Designing an antibody against a CbiX/SirB domain

The surface covered by this antibody was a largely helical patch, edged by loops and mixing charged with nonpolar side chains, on a CbiX/SirB N-terminal domain-containing protein from a Leptospiraceae bacterium. All structures and binding effects described here came from computation, not measurement.

Target sequence: MRSNRGFILLDHGSRRAEANAVVEAVAGEIQNRRPDLSVAWAHLEICPPDLRSVVANMAEDGKREIIVHPFMLAPGKHAARDIPGLVATLESEYPQISFRVTAPIGAHPDLATIVLDRAKV

Starting antibody variable domains: VH: EVQLLESGGGLEQPGGSLRLSCVVSGFTGRPDQMNWVRQAPGKGLEWVAIIQRILDSTYHADSVKGRFTISRDDSKNTLFLQMNNLRAEDTAVYYCTTLYWDDDDEMSVFWGQGTLVTVSS VL: DIVMTQSPLSLPVSPGEPASISCRSTQSLLTDGYDLLDWYLQKPGQSPQLLIYLADNRASGVPDRFSGSGSGTYFTLKISRVEAEDFGVYYCVQSLKYPITFGQGTKLEIK

Here is the predicted structure of the unmutated complex.
Amino acid sequence: MRSNRGFILLDHGSRRAEANAVVEAVAGEIQNRRPDLSVAWAHLEICPPDLRSVVANMAEDGKREIIVHPFMLAPGKHAARDIPGLVATLESEYPQISFRVTAPIGAHPDLATIVLDRAKV
Amino acid sequence: EVQLLESGGGLEQPGGSLRLSCVVSGFTGRPDQMNWVRQAPGKGLEWVAIIQRILDSTYHADSVKGRFTISRDDSKNTLFLQMNNLRAEDTAVYYCTTLYWDDDDEMSVFWGQGTLVTVSS
Amino acid sequence: DIVMTQSPLSLPVSPGEPASISCRSTQSLLTDGYDLLDWYLQKPGQSPQLLIYLADNRASGVPDRFSGSGSGTYFTLKISRVEAEDFGVYYCVQSLKYPITFGQGTKLEIK
């Protein structure tokens, strides 16, 4: 039985496998917590999977809503311009799918909690 | 010095076709974005189409969708606009542009001189 | 489509005086701490040239008499002292959503 909504964590991508493993692990944790979503991860560039290929798979699975989350602490000027353009292109290619781009992780207040927890103070 | 040279404009009848070319020189590598922008005589600027380096993503203005196709040939550093089923409303100067992000996350945009397309009976 | 509206459409200015041009969008252009709004100048008989990108960043080679400000849906281009080479048509443009859309232009003219 397939979920109605896709949820994609999007990072920059890296040549280093350890860096790419982070977004994959977080996507897995979100999937465990939200079985009502179809959770995936994608890279903006450098390595597979790319955003287009993940969206194509979700479209084939009949998703009608896709949420894109920029998995980035501090997106730069480059990414801030590129992500809306890529999503706009995909909206044109899949008019049957509703896309929404969320705010990035950024300086979300809960990050302070995570940092203090990691520091065990 | 980055230079853009458009060609392929001219006089055509309604329903006809033209192919515009834009040769980019003075830069090594692929621009982050390439665009066609047009300006009808005495009018403002109108964006026509974009091709992005990431995923070779393209998008066309509604007024030209299905009739115009943006493409590029990296081996020749050349941007194209295939224009089919031309209409009188397509009469304009057509500019090509390139957009670059440098290593300091600074943006540069270069424009060609434009090529005139006239569509009339 | 995001509609971009410039004001004024014509701005007569004497050289040496300041100038201010506004641009409004029908939707917020703010994403991830950046406003996806650029300013261009088209001098008579020339191709457009980039002045300001992401609302307030001067492009390379643009004199510091040009500055951009604003956020969300309202943006301003200012020229602290207009010089002879500044006359022409100024356009704002948004790139948050496709289609990319320009304002209708502001003609900066002598007098």

Numbering runs sequentially along each chain, not by an antibody scheme, and residues without a chain label belong to the target. Initially, the heavy-chain CDR-H2 loop lay against Leu44, Glu45 and Leu86, while CDR-H3 and the light-chain loops surrounded Lys77 and Arg81. Each step was compared with the working design, the best so far, which changed only after a predicted gain.

Step 1 changed light-chain tyrosine 34 to valine and leucine 96 to phenylalanine, giving a large predicted loss. The tyrosine, in CDR-L1, had covered Gly76, Lys77 and Ala80, and the leucine, in CDR-L3, had touched Pro84. The variant could not be placed reliably on the target. Valine may have been too short to replace the ring, or phenylalanine too bulky.

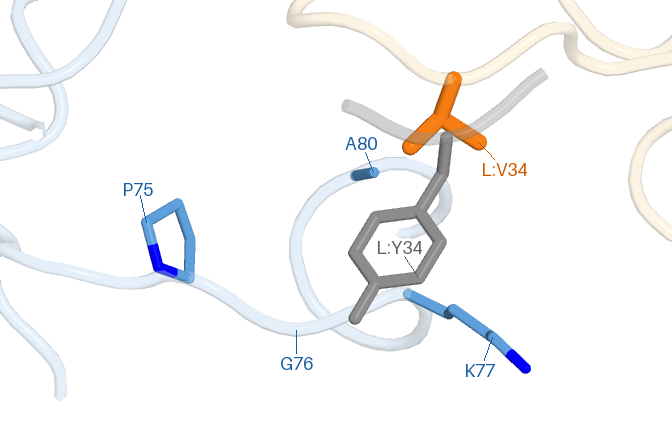
Light-chain tyrosine 34 to valine near Gly76, Lys77 and Ala80, with the old side chain gray, the new one orange and the target blue. Each close-up shows one of several predicted models, with close polar atoms joined by dashes; the description keeps to bonds found in a majority of the models.

Step 2 mutated heavy-chain glutamine 33 to aspartate, serine 57 to glutamate and threonine 58 to glycine, plus light-chain tyrosine 53 to glutamine. A predicted loss followed. The serine had rested against Thr89, while the other three had only grazed the target. With no dependable model of the new complex, the cause remained unclear.

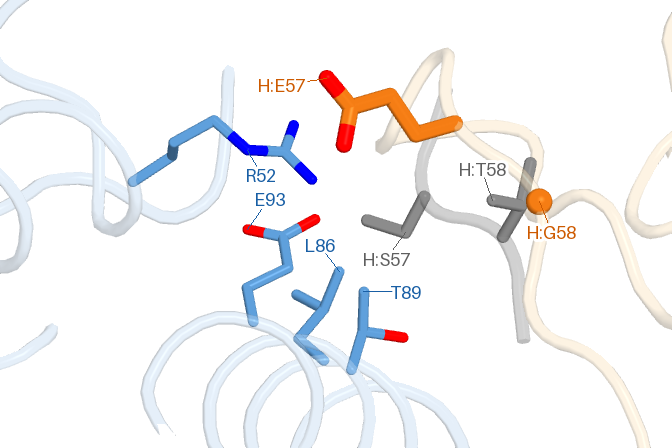
Heavy-chain serine 57 to glutamate and threonine 58 to glycine, overlaid on the earlier pose near Arg52, Leu86 and Thr89.

Step 3 paired heavy-chain leucine 55 to glutamine with light-chain aspartate 32 to leucine, and the predicted gain was large. In CDR-L1, the aspartate had touched only Pro104, whereas leucine reached Pro70, Ala80 and Ile83. That nonpolar patch probably suited a hydrocarbon better than a charge, which is costly to strip of water. In CDR-H2, the glutamine gave up contacts with Arg52 and Leu86 but hydrogen-bonded to Asp50. Elsewhere, light-chain Lys97 gained a salt bridge to Glu91. Both mutations entered the working design.

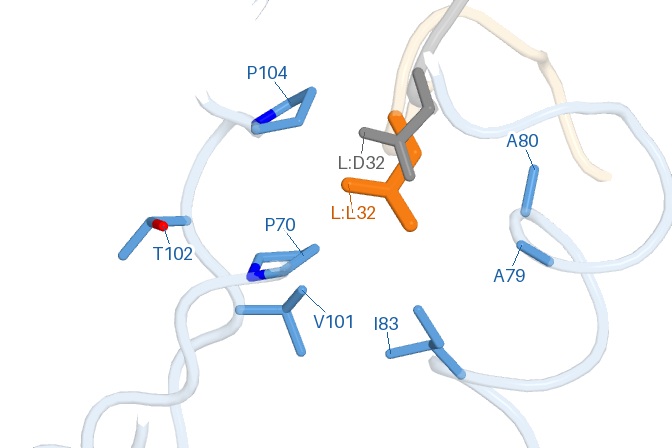
Light-chain aspartate 32 to leucine near Pro70, Ala80, Ile83 and Pro104.

Step 4, heavy-chain tyrosine 59 to arginine with light-chain leucine 54 to tryptophan, brought a large predicted loss. The tyrosine had leaned on Ser92 and the leucine on Lys77. No trustworthy pose emerged, so crowding of Lys77 by the much larger tryptophan was only one possibility.

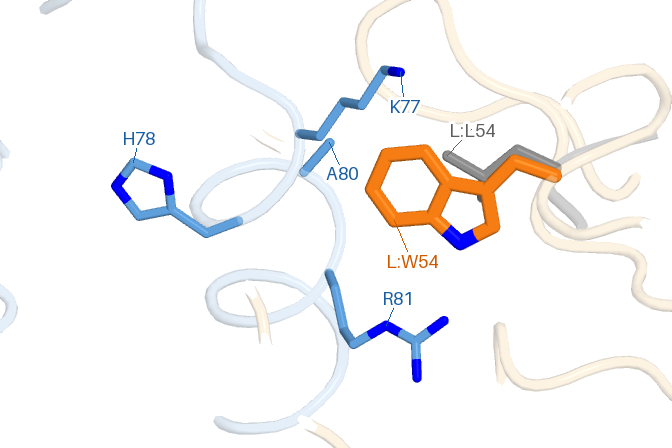
Light-chain leucine 54 to tryptophan near Lys77, His78 and Arg81.

Step 5 made three heavy-chain mutations, arginine 30 to serine, glutamine 33 to glutamate and tryptophan 101 to phenylalanine, for a predicted gain. In CDR-H1, position 30 made no lasting contact either way, but the glutamate turned a glancing approach to Arg81 into a salt bridge, despite lying near the like-charged Asp82. In CDR-H3, the smaller ring kept the contacts with Lys77, His78 and Arg81. The new charge pair was a plausible contributor, and all three mutations were carried forward.

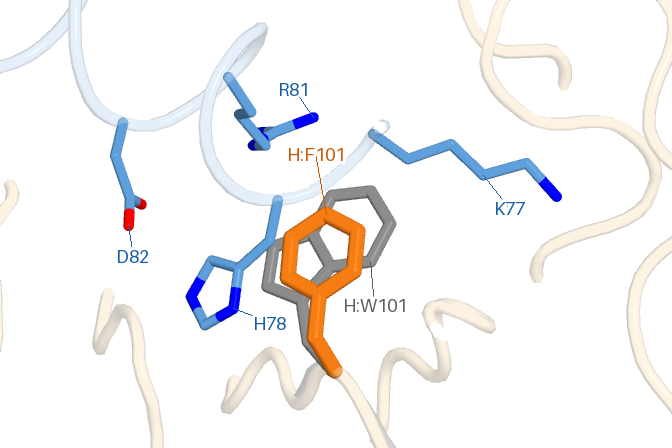
Heavy-chain tryptophan 101 to phenylalanine near Lys77, His78 and Arg81.

Step 6 changed heavy-chain leucine 99 to valine and light-chain leucine 32 to asparagine. The predicted loss was large. The shorter valine, in CDR-H3, scarcely reached Arg81, which leucine had pressed against. Asparagine touched Pro75, Ala80 and Pro104 but let go of Pro70 and Ile83, suggesting that a polar amide served this patch poorly. The salt bridge to Glu91 also disappeared.

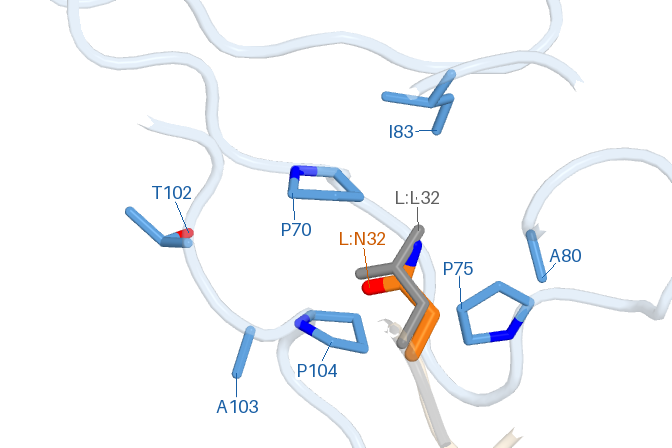
Light-chain leucine 32 to asparagine near Pro70, Pro75, Ala80 and Ile83.

Step 7 combined heavy-chain leucine 99 to valine with phenylalanine 101 to tyrosine and produced a predicted loss. Valine again drew away from Arg81, while tyrosine touched the same three residues as phenylalanine. The thinner packing around Arg81 was the visible change, although a cost from the added hydroxyl could not be excluded.

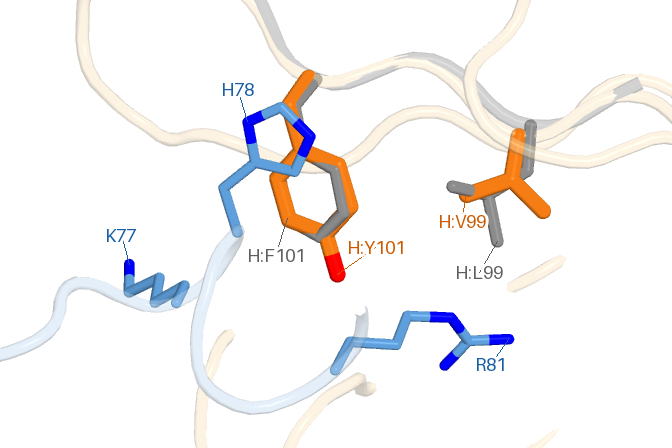
Heavy-chain phenylalanine 101 to tyrosine and leucine 99 to valine near Lys77, His78 and Arg81.

Step 8, heavy-chain serine 57 to alanine with light-chain tyrosine 34 to phenylalanine, left predicted binding essentially unchanged. Alanine lost a hydrogen bond to Arg52 but stayed against Thr89, and heavy-chain Gln52 picked up a bond to the Gly85 backbone. Phenylalanine still covered Gly76, Lys77 and Ala80. Neither hydroxyl appeared essential, but the mutations were not kept.

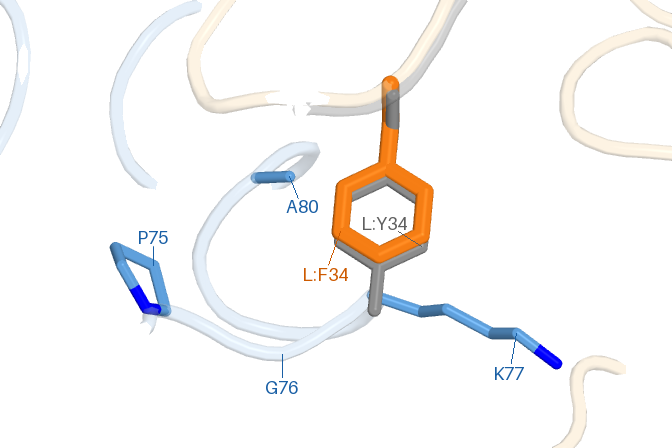
Light-chain tyrosine 34 to phenylalanine near Gly76, Lys77 and Ala80.

Step 9 mutated heavy-chain tyrosine 59 to threonine, leucine 99 to glutamine and phenylalanine 101 to threonine, along with light-chain lysine 97 to leucine. The result was a large predicted loss. Of the former ring's three partners, heavy-chain Thr101 kept only His78, and the glutamine hardly met Arg81. The salt bridges from heavy-chain Glu33 to Arg81 and light-chain position 97 to Glu91 both vanished. New hydrogen bonds, including one from heavy-chain Thr59 to Thr89, apparently could not compensate.

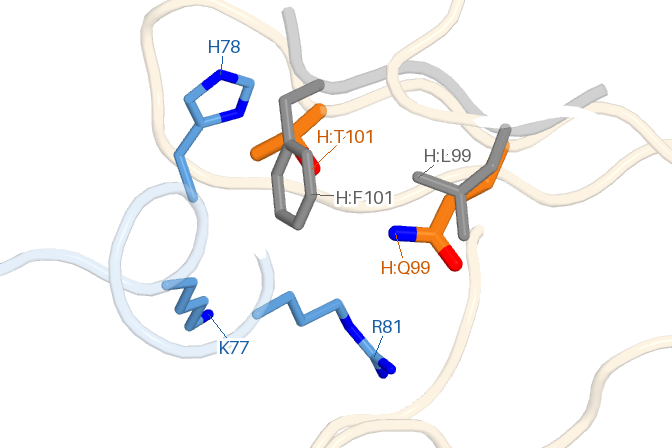
Heavy-chain phenylalanine 101 to threonine and leucine 99 to glutamine near Lys77, His78 and Arg81.

Step 10 changed heavy-chain glutamine 52 to arginine, aspartate 56 to glycine and serine 57 to glycine, with light-chain leucine 32 to isoleucine, and yielded a predicted gain. Isoleucine kept Pro70, Ala80 and Ile83 and added Pro75, Pro84, Val101 and Pro104, as though its branched shape fitted the patch more fully. The new arginine settled against Gly85. The aspartate had made no lasting contact, and the serine's contacts faded, but heavy-chain Gln55 now hydrogen-bonded to the backbones of Leu44 and Arg52, perhaps because the glycines let its loop adjust. All four joined the working design, their separate contributions unknown.

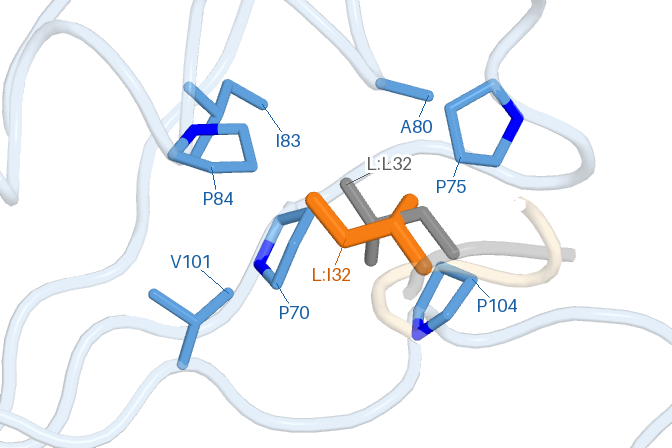
Light-chain leucine 32 to isoleucine among Pro70, Pro75, Ala80, Ile83, Pro84, Val101 and Pro104.

Step 11, light-chain isoleucine 32 to valine and leucine 54 to glutamate, led to a large predicted loss. Valine, one carbon smaller, retained only Pro75, Ala80 and Pro104. The glutamate stayed against Lys77 and formed a salt bridge with Arg81, but heavy-chain Glu33 lost its own. One charge pair seemed merely to have replaced another while nonpolar contact shrank.

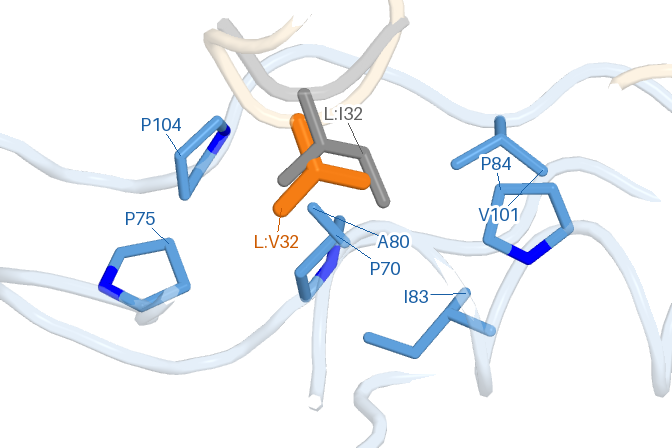
Light-chain isoleucine 32 to valine near Pro70, Ile83, Pro84 and Val101.

Step 12 introduced heavy-chain arginine 52 to phenylalanine and phenylalanine 101 to tyrosine, plus light-chain isoleucine 32 to aspartate. Here the predicted loss was large. The new phenylalanine touched Gly85 and Thr89, and the tyrosine added a hydrogen bond to Arg81. However, aspartate held only Pro75 and Pro104, and heavy-chain Glu33 lost its salt bridge. These deficits probably outweighed the additions.

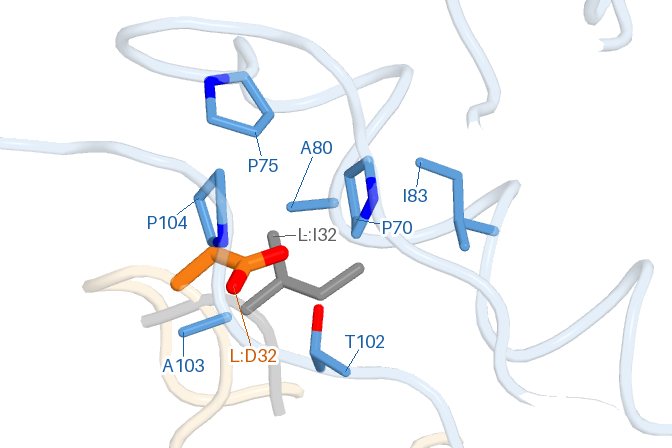
Light-chain isoleucine 32 to aspartate near Pro70, Pro75, Ile83 and Pro104.

Step 13 joined heavy-chain aspartate 105 to valine with light-chain isoleucine 32 to valine and leucine 96 to isoleucine, causing a predicted loss. The aspartate, in CDR-H3, had hydrogen-bonded to the backbone of Lys77 and His78, which a valine side chain cannot do. Heavy-chain Glu106 and light-chain Tyr53 also lost their hold on Lys77. Light-chain Val32 gave up Val101 and Pro104, while position 96 remained peripheral. Both the polar network and the nonpolar patch may have contributed.

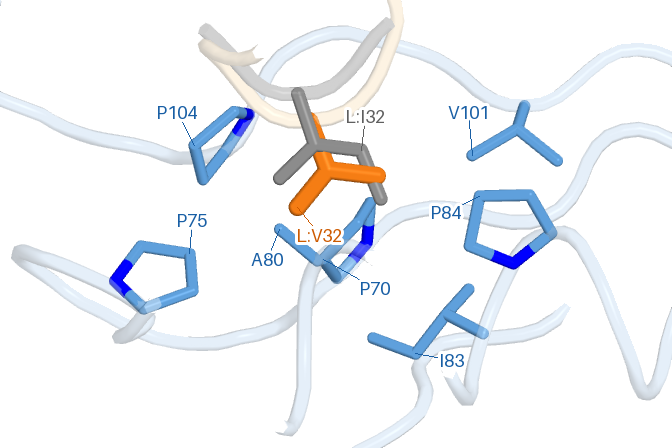
Light-chain isoleucine 32 to valine near Ala80, Val101 and Pro104.

Step 14 gave a predicted loss on changing heavy-chain isoleucine 54 to valine, light-chain serine 95 to methionine and light-chain lysine 97 to valine. Heavy-chain Val54 still met Leu44 and Glu45, and methionine made closer contact with Arg81 than serine had. Removing the lysine ended the salt bridge to Glu91, the most evident possible cause.

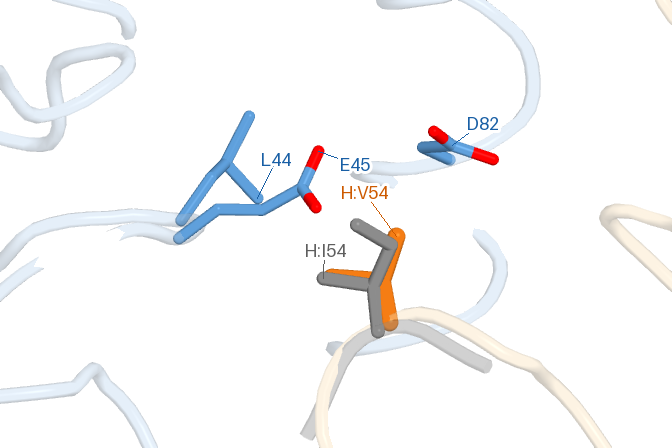
Heavy-chain isoleucine 54 to valine near Leu44, Glu45 and Asp82.

Step 15 reverted heavy-chain arginine 52 to glutamine, glutamine 55 to leucine and phenylalanine 101 to tryptophan, and light-chain isoleucine 32 to aspartate, at a large predicted loss. The restored glutamine bonded to the Gly85 backbone, leucine lost the bond to Leu44, and tryptophan kept the same partners. The sharpest change was the aspartate's retreat to Pro104 alone, again suggesting that charge did not suit the nonpolar patch.

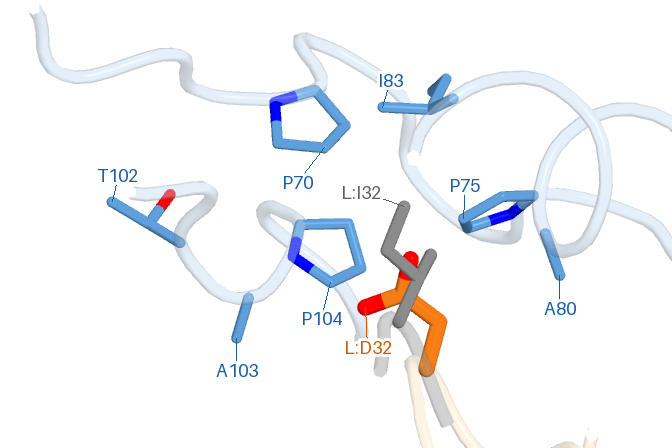
Light-chain isoleucine 32 to aspartate near Pro70, Ala80, Ile83 and Pro104.

Step 16 changed heavy-chain aspartate 32 to glutamate, light-chain tyrosine 34 to isoleucine and light-chain serine 95 to threonine. It showed a predicted loss. Glutamate preserved the hydrogen bond to His78, and threonine moved into contact with Arg81. The new isoleucine kept Ala80 but lost Gly76 and Lys77, and light-chain Ile32 slipped off Ala80. Together with steps 1 and 8, this suggested that light-chain position 34 needed a broad, flat ring.

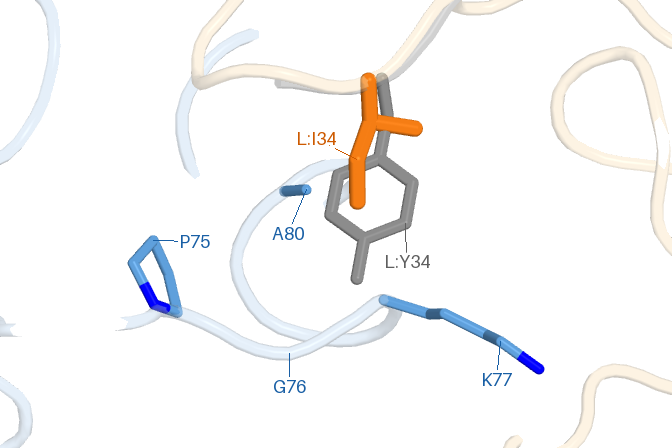
Light-chain tyrosine 34 to isoleucine near Gly76, Lys77 and Ala80.

Step 17 reverted heavy-chain glutamate 33 to glutamine, glutamine 55 to leucine, glycine 57 to serine and phenylalanine 101 to tryptophan, and a large predicted loss resulted. The neutral glutamine could not keep the salt bridge to Arg81, and leucine lost the backbone bonds to Leu44 and Arg52. Serine gained a hydrogen bond to Thr89, while tryptophan's partners were unchanged. Since light-chain Ile32 was still present, the heavy-chain residues evidently mattered too, at least as a group.

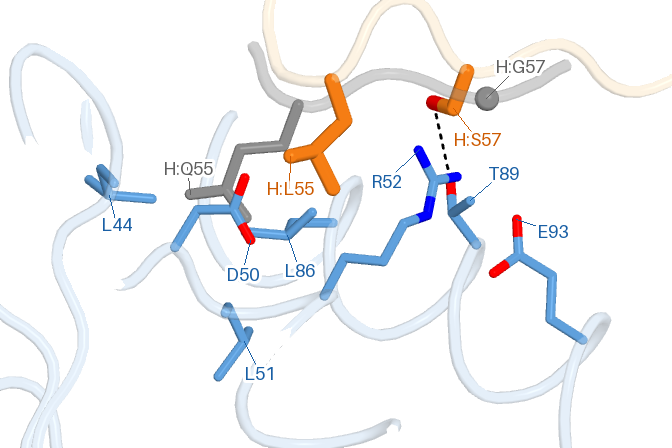
Heavy-chain glutamine 55 to leucine and glycine 57 to serine near Leu44, Arg52, Leu86 and Thr89.

The best design overall was that of step 10, with a confidently modelled interface and a large predicted gain over the start. It carried heavy-chain Ser30, Glu33, Arg52, Gln55, Gly56, Gly57 and Phe101, and light-chain Ile32.

Final sequence: VH: EVQLLESGGGLEQPGGSLRLSCVVSGFTGSPDEMNWVRQAPGKGLEWVAIIRRIQGGTYHADSVKGRFTISRDDSKNTLFLQMNNLRAEDTAVYYCTTLYFDDDDEMSVFWGQGTLVTVSS VL: DIVMTQSPLSLPVSPGEPASISCRSTQSLLTIGYDLLDWYLQKPGQSPQLLIYLADNRASGVPDRFSGSGSGTYFTLKISRVEAEDFGVYYCVQSLKYPITFGQGTKLEIK

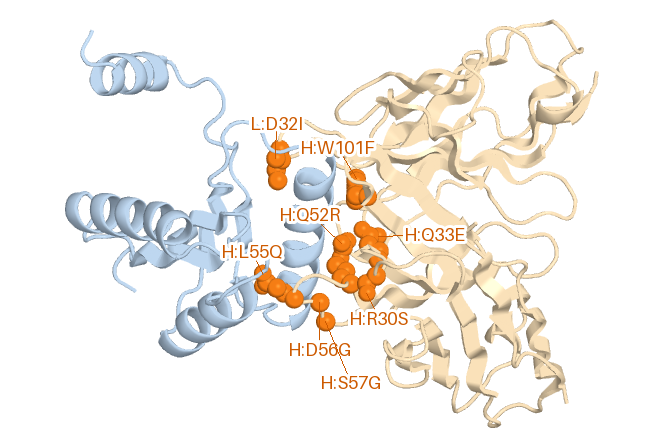
The whole final complex, with the target pale blue, the antibody pale orange and side chains that differ from the start as orange spheres.

Because mutations always came in groups, the lessons rested on recurring patterns. The predictions favored isoleucine or leucine at light-chain position 32, against the nonpolar patch around Pro70, Ala80 and Ile83. They favored an aromatic ring at light-chain 34 over Gly76 and Lys77, and leucine at heavy-chain 99 and phenylalanine at heavy-chain 101 beside Arg81.

Among polar contacts, they favored heavy-chain Glu33 opposite Arg81, light-chain Lys97 opposite Glu91, and heavy-chain Gln55 and Asp105 within reach of the target's backbone. Salt bridges from heavy-chain Arg53 to Glu45 and light-chain Asp38 to Arg81 were present at both start and finish, though never tested. The predictions argued against polar, charged or smaller side chains at light-chain 32, losing the rings at light-chain 34 or heavy-chain 101, and adding polar contacts at the expense of existing packing and salt bridges.